Side-chain swaps in a minibinder against a Pseudoxanthomonas DUF968 domain-containing protein

Target sequence: MIRDLLNLPKLRSEPYLEWVRSLPCCGCGIVGRNHAHHSIADRHGSSKHSDLAAMPLCPACHACLHAGWPDWEDEYGAQWLHVFRTLDRAASMGVLTVDAKAARELS

Starting binder, 75 residues: MNEQEKFIEFLESTVELLLTPKSLEEIVEELKEIMEENGISKEEVKYMFEEIEESEPGKSELAKVILKILRKLLQ

Backbone model:
Amino acid sequence: MIRDLLNLPKLRSEPYLEWVRSLPCCGCGIVGRNHAHHSIADRHGSSKHSDLAAMPLCPACHACLHAGWPDWEDEYGAQWLHVFRTLDRAASMGVLTVDAKAARELS
Amino acid sequence: MNEQEKFIEFLESTVELLLTPKSLEEIVEELKEIMEENGISKEEVKYMFEEIEESEPGKSELAKVILKILRKLLQ
Repeated sequence: MIRDLLNLPKLRSEPYLEWVRSLPCCGCGIVGRNHAHHSIADRHGSSKHSDLAAMPLCPACHACLHAGWPDWEDEYGAQWLHVFRTLDRAASMGVLTVDAKAARELS
Repeated sequence: MNEQEKFIEFLESTVELLLTPKSLEEIVEELKEIMEENGISKEEVKYMFEEIEESEPGKSELAKVILKILRKLLQ
């Protein structure tokens, strides 16, 4: 099962999700009262990824994504890339601190 | 969506590993196992590399580290 293969600690952080909710919607760019959207996961187990996989969506975009995600992604971009951009912004703003030896070796 | 799920899982695993005191070599080796177990091909790693590289100039240190990792996975 995929979950066993990814048996790494899963980050859960309400402060991170609250920060994500403050960001502009990935689709329409509206600020305020956005969801911290986790991508739709396998329905047979936990439906949630790590909180690191969250991206900001307003209620309308959230509904549109669930109603027709291929059309939504064609217009606004792939969800995985929005997650990447959210993480990148978090690191740039100091919300996430990359402290891995790997990061020090590259600098 | 299922195709996007494996990229999201790969990205979250990579960042979770980067939040630990692991070396580049340790992270790359663990991600090779994750690639095999999730069915992520080198072509898909190249796709992710190219999309991330194009998405935003002036990338943060996180983006630079992730791109280096992806490059190592491609050899």

The site centred on a hydrophobic patch formed by target Trp80, Phe84 and Leu87, covered by the binder's first, third and fourth helices. The first helix also ran past target Lys10, His49 and Ser50, while the fourth met the target's C-terminal stretch, from Val98 to Leu106.

All structures, and each swap's effect on binding, were computed rather than measured. Every step swapped residues in the incumbent, the best binder so far, and was ranked against it.

Step 1. Glutamine in place of Glu12, arginine in place of Lys22 and aspartate in place of Ile52 were together predicted to be neutral. Gln12 gave up a salt bridge to target Lys10 and a hydrogen bond to target His49, Asp52 traded target Trp80 and Phe84 for Leu81, and Arg22 stayed peripheral. Gains elsewhere, including a hydrogen bond from binder Gln4 to target Glu73, may have compensated.

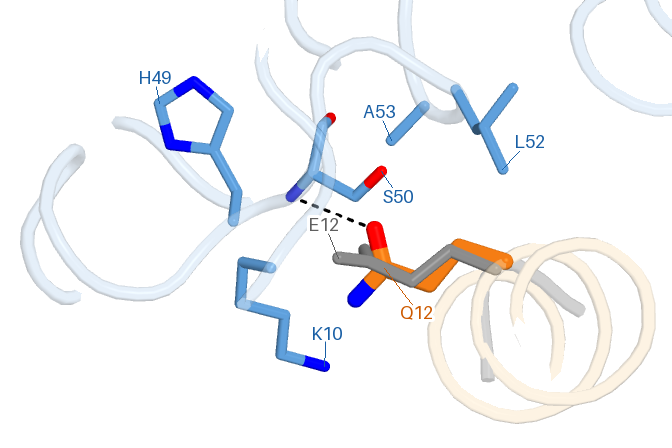
Glutamine (orange) in place of Glu12 (gray), with target Lys10, His49 and Ser50 (blue). These views use one predicted model apiece and draw its polar contacts as dashes; the discussion ignores those that don't recur across predictions.

Step 2. With glutamine in place of Glu16 and alanine in place of Lys68, the design ranked about the same. Position 16 exchanged hydrogen bonds to target Ser50 and Leu11 for one to the backbone of target Pro9. Alanine still touched target Leu106, so that contact did not require lysine's length.

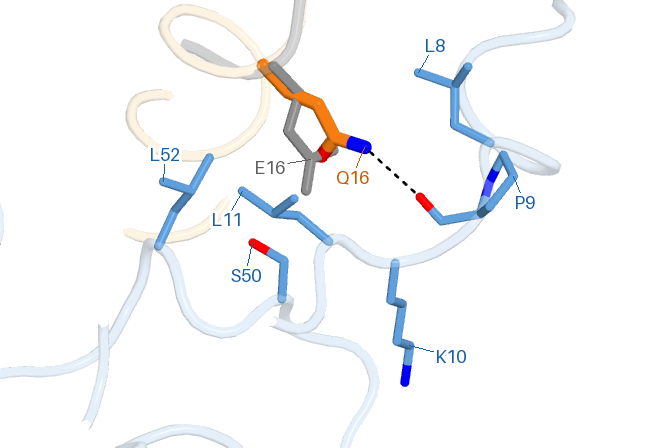
Glutamine in place of Glu16, near target Pro9, Leu11 and Ser50.

Step 3. Asparagine in place of Gln4 and phenylalanine in place of Lys22 left the ranking essentially unchanged. Asn4 hydrogen-bonded to target Glu73 and the backbone of target Gln79 and Trp80, and Phe22 reached target Ile2. Lost packing against target Leu8 and Leu52 perhaps offset these additions.

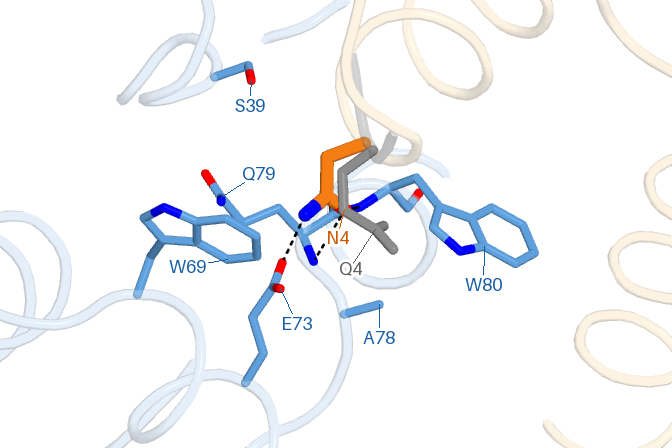
Asparagine in place of Gln4, beside target Glu73, Gln79 and Trp80.

Step 4. Asparagine in place of Glu16, with valine in place of Lys68, brought neither a predicted gain nor a loss. The shorter Asn16 lacked glutamate's hydrogen bonds and only grazed target Leu52, while Val68 stayed against target Leu106. Those hydrogen bonds apparently contributed little.

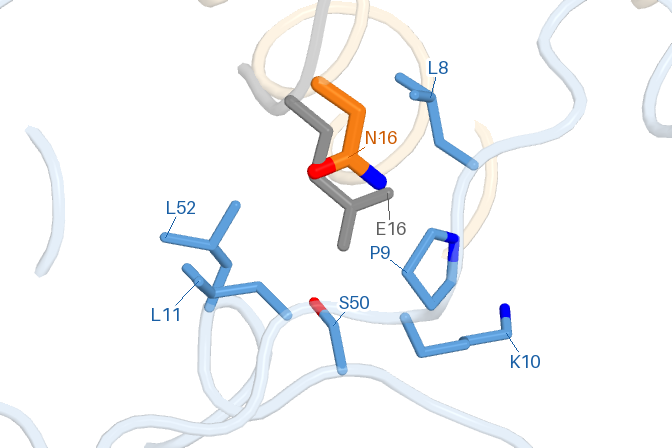
Asparagine in place of Glu16, with target Leu11, Ser50 and Leu52.

Step 5. Phenylalanine in place of Asn38 and threonine in place of Ser60 were predicted to be neutral, so the starting design remained the incumbent. Phe38 met target Leu6, where asparagine had no regular partner, but binder Ile34 lost that same leucine. Thr60 kept the hydrogen bond to target Asp88 and added packing there and on target Ser92.

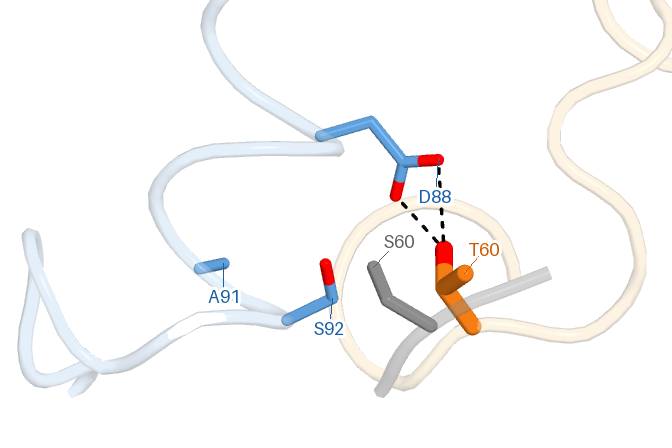
Threonine in place of Ser60, beside target Asp88, Ala91 and Ser92.

Step 6. With asparagine in place of Ser13 and leucine in place of Val65, the design ranked better and became the incumbent. Valine had touched target Ala103, whereas the longer leucine lay among target Val98, Ala102 and Leu106. Binder Glu26 also gained a salt bridge to target Lys101. Position 13 had no lasting contact either way, making fuller hydrophobic packing at 65 the likelier cause, although neither swap was tested alone.

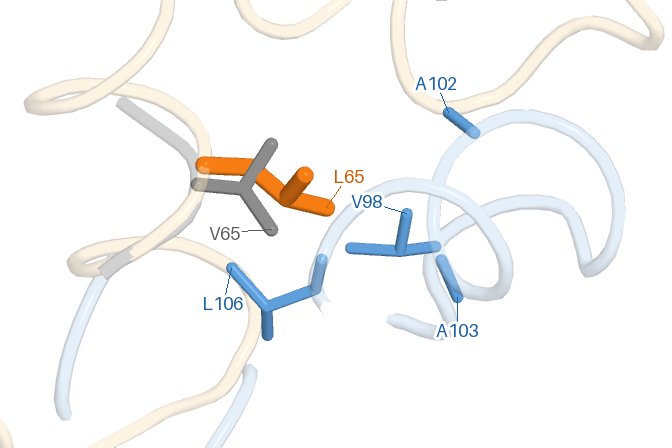
Leucine in place of Val65, with target Val98, Ala102, Ala103 and Leu106.

Step 7. Tyrosine in place of Glu16, arginine in place of Leu19 and aspartate in place of Pro21 gave a predicted loss. Tyr16 left target Ser50 for Leu8 and Pro9, Arg19 engaged target Leu96 and Thr97, and Asp21 remained marginal. Placing arginine's charge in largely nonpolar surroundings may have been costly, as may losing the bridge to target Lys101.

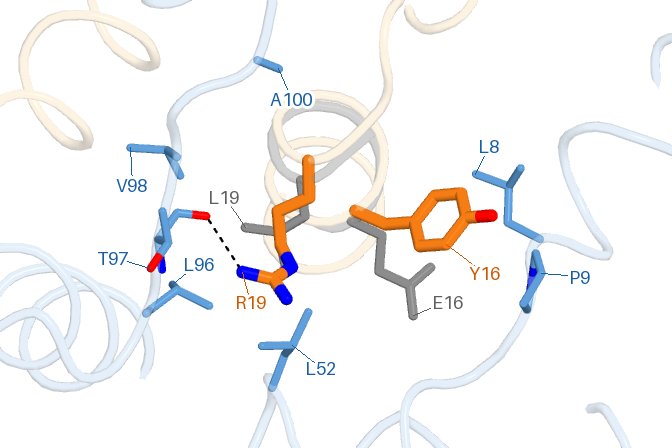
Tyrosine in place of Glu16 and arginine in place of Leu19, with target Leu8, Pro9, Leu96 and Thr97.

Step 8. Methionine in place of Leu24 and arginine in place of Glu61 were predicted to be deleterious. Met24 touched target Ala102, surrendering leucine's packing and backbone hydrogen bond with target Glu105. Arg61 moved from target Leu106 to Ala103, and the bridge to target Lys101 opened, suggesting a poorer fit along the target's C-terminal stretch.

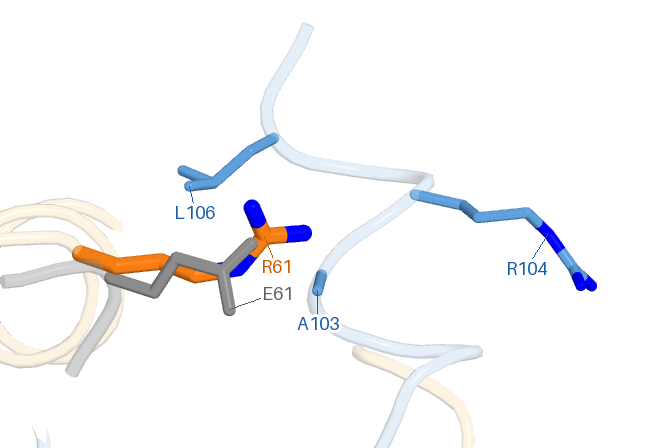
Arginine in place of Glu61, near target Ala103, Arg104 and Leu106.

Step 9. The design with leucine in place of Lys22 and threonine in place of Ser60 ranked worse. Position 22 stayed peripheral. Thr60 retained target Asp88 but lost target Ala91 and Ser92, and contacts elsewhere with target Lys101, Glu105 and Leu106 lapsed. Since threonine had been tolerated in step 5, the accompanying swap or the changed incumbent may have mattered.

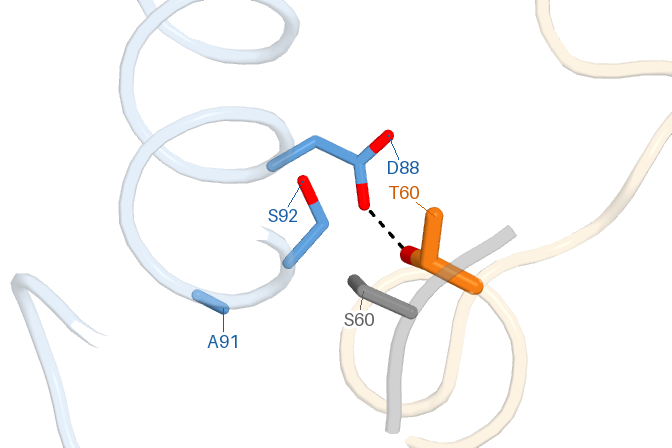
Threonine in place of Ser60, with target Asp88, Ala91 and Ser92.

Step 10. Methionine in place of Ser23 and leucine in place of Ile66 produced a predicted loss. Leu66 still met target Phe84, but the binder sat differently: position 23, formerly near target Lys101 and Glu105, now lay against target Leu11. A hydrophobic loop residue may have encouraged this rearrangement.

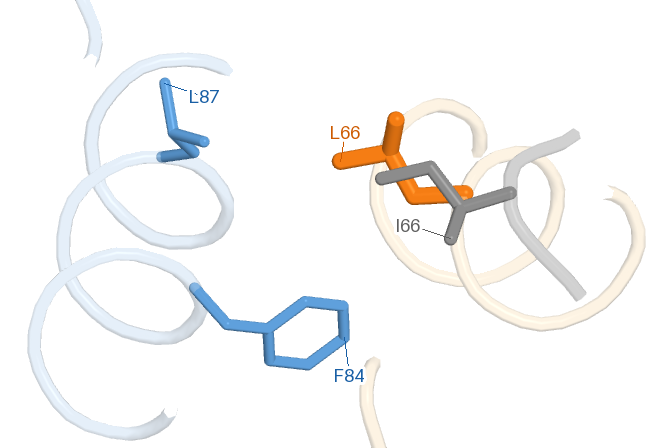
Leucine in place of Ile66, beside target Phe84 and Leu87.

Step 11. With arginine in place of both Glu12 and Pro21, the design ranked worse. Position 12 still rested on target Ser50, but Arg21 came close to target Arg104, and the bridge to target Lys101 disappeared. Charge repulsion was a plausible cause, as was removing proline's restraint on the loop.

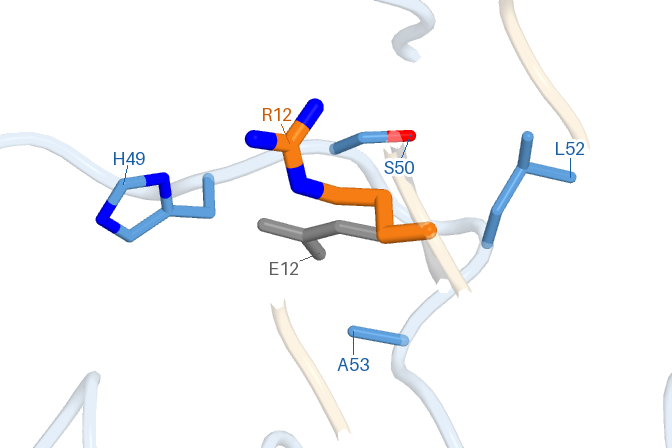
Arginine in place of Glu12, near target His49 and Ser50.

Step 12. Leucine in place of Ile52 and tryptophan in place of Lys68 were predicted to be neutral, and the incumbent stood. Leu52 covered target Trp80 and Phe84, as its isomer had. Position 68 exchanged a hydrogen bond to the backbone of target Glu105 for packing on target Leu106, seemingly an even trade.

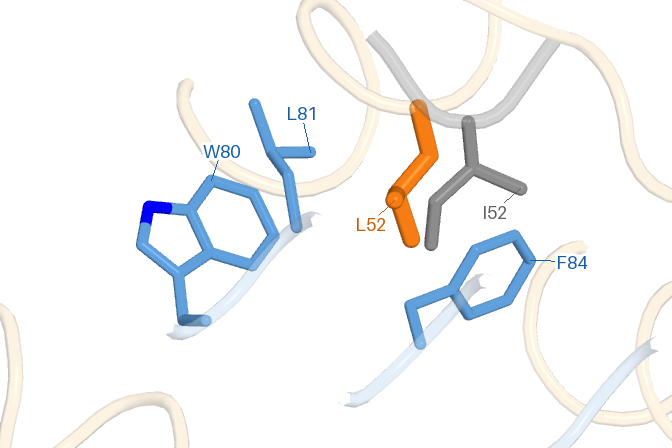
Leucine in place of Ile52, with target Trp80, Leu81 and Phe84.

Step 13. Asparagine in place of Phe7, phenylalanine in place of Glu16 and aspartate in place of Glu51 gave a predicted gain, and all were carried forward. Asn7 and Asp51 both stayed on target Trp80. Phe16 abandoned the hydrogen bond to target Ser50 and lay against target Leu8 and Pro9, a nonpolar surface suited to a ring. Tyrosine had made the same contacts in step 7 alongside different swaps, so the ring could not take sole credit.

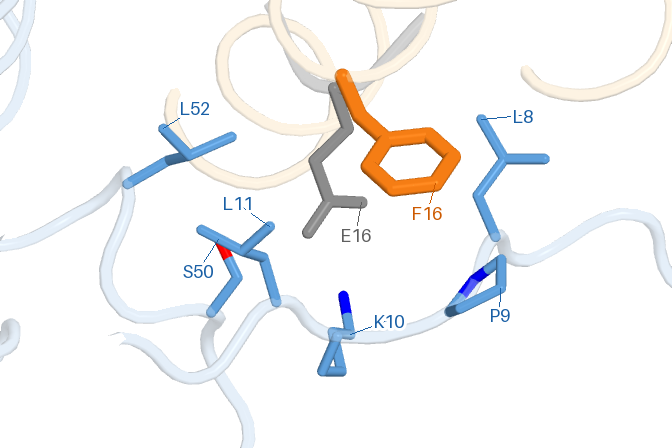
Phenylalanine in place of Glu16, with target Leu8, Pro9 and Ser50.

Step 14. Isoleucine in place of Leu24 and serine in place of Lys68 ranked about level with the incumbent and were not kept. Ile24 preserved the packing on target Glu105, adding a backbone hydrogen bond to it and a contact with target Ala102. Ser68 lost touch with the target, again suggesting that lysine was dispensable there.

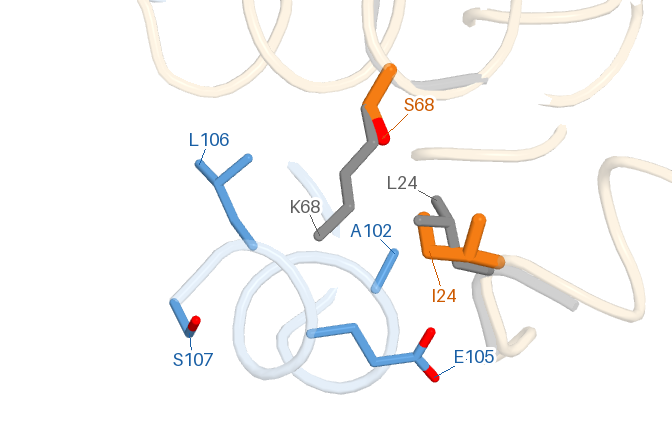
Isoleucine in place of Leu24 and serine in place of Lys68, with target Ala102, Glu105 and Leu106.

Step 15. Leucine in place of Phe16, histidine in place of Leu18 and aspartate in place of Thr20 brought a large predicted loss. Leu16 no longer covered target Leu8 and Pro9, and Asp20 remained marginal. His18 kept target Val98 but lost the backbone hydrogen bond with target Asp99. The binder shifted and shed links to target Gln79 and Lys10, as though its whole first helix had been unsettled.

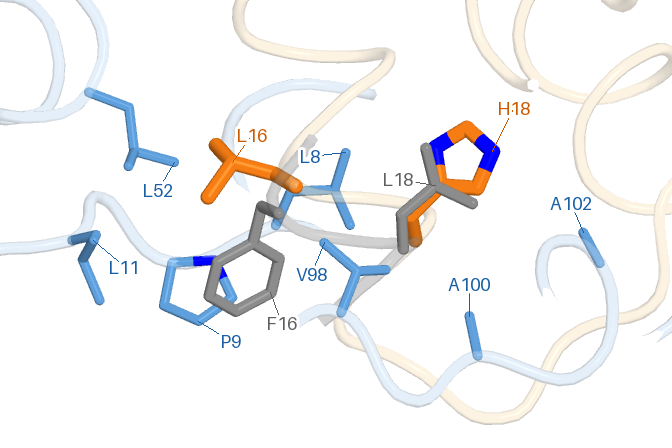
Histidine in place of Leu18 and leucine in place of Phe16, with target Leu8, Pro9 and Val98.

Step 16. With glutamine in place of Leu18, arginine in place of Glu30 and phenylalanine in place of Ile52, the design ranked far worse. The binder could not be placed reliably, so no new contacts could explain the result. A polar group beside target Val98, or crowding at target Trp80 and Phe84, remained conjectures.

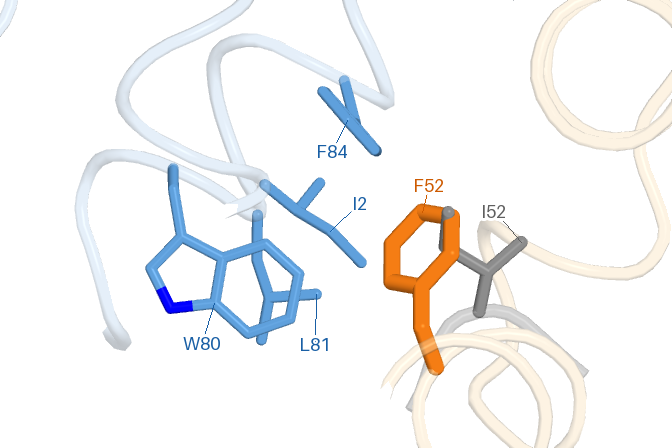
Phenylalanine in place of Ile52, with target Trp80, Leu81 and Phe84.

Step 17. Lysine in place of Glu5 and tyrosine in place of Ser23 were predicted to be strongly deleterious. Glu5 had rested on target Ala41 near the like-charged target Asp42, yet lysine found no lasting partner. The binder adopted another orientation, with Tyr23 against target Leu11. The resemblance to step 10 cast suspicion on bulk at position 23, without isolating it.

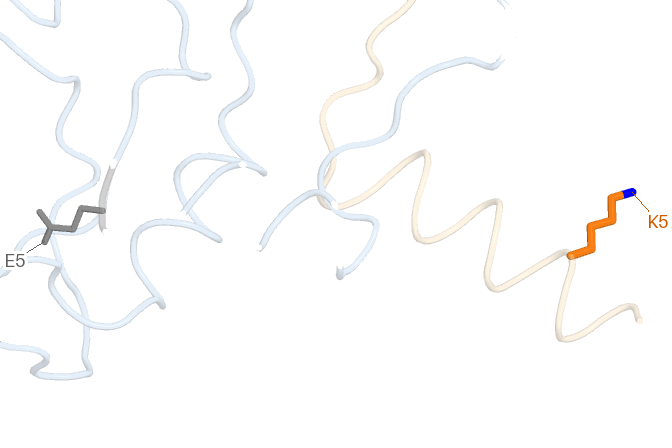
Lysine in place of Glu5, with the old binder laid onto the new pose and no target residue near enough to draw.

Step 18. Glutamine in place of Glu12, phenylalanine in place of Leu17 and glutamate in place of Leu65 ranked worse. Gln12 lost its links to target Lys10 and His49, Phe17 left target Leu8, and Glu65 merely brushed target Ala102 and Ala103. Because Gln12 had been tolerated in step 1, the lost hydrophobic packing seemed the likelier cause.

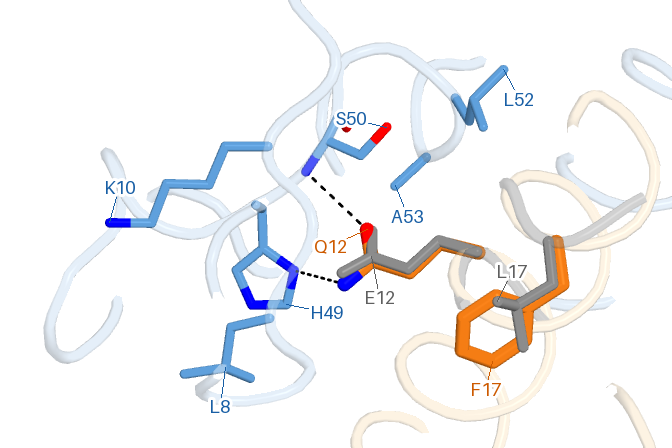
Glutamine in place of Glu12 and phenylalanine in place of Leu17, with target Leu8, Lys10, His49 and Ser50.

The best design was that of step 13, carrying Asn7, Asn13, Phe16, Asp51 and Leu65. It ranked far better than the start, and its interface was predicted with confidence.

Final sequence: MNEQEKNIEFLENTVFLLLTPKSLEEIVEELKEIMEENGISKEEVKYMFEDIEESEPGKSELAKLILKILRKLLQ

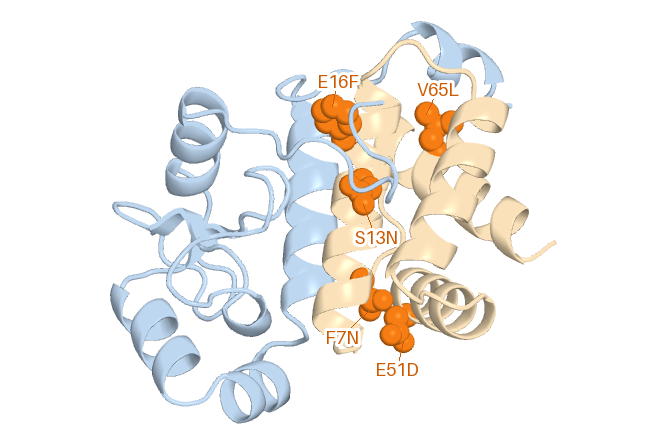
The final complex, with the target pale blue, the binder pale orange and side chains that differ from the start as orange spheres.

The predictions favored a hydrophobic core, with binder Leu11, Val15, Ile52, Leu62 and Ile66 over target Trp80, Phe84 and Leu87, though most of these binder positions went untested. They also favored extending that packing, with leucine at binder positions 18 and 65 against target Val98 and its neighbours, and binder Phe16 and Leu17 against target Leu8. Polar support came from binder Glu9 and Glu12 at target Lys10, binder Glu26 at target Lys101, and binder Ser60 at target Asp88. Binder position 68 accepted small and large side chains alike. With the caution that swaps always came in groups, the predictions disfavored binders with polar residues at 18, charge at 19, 21 or 65, or a bulky side chain in place of Ser23.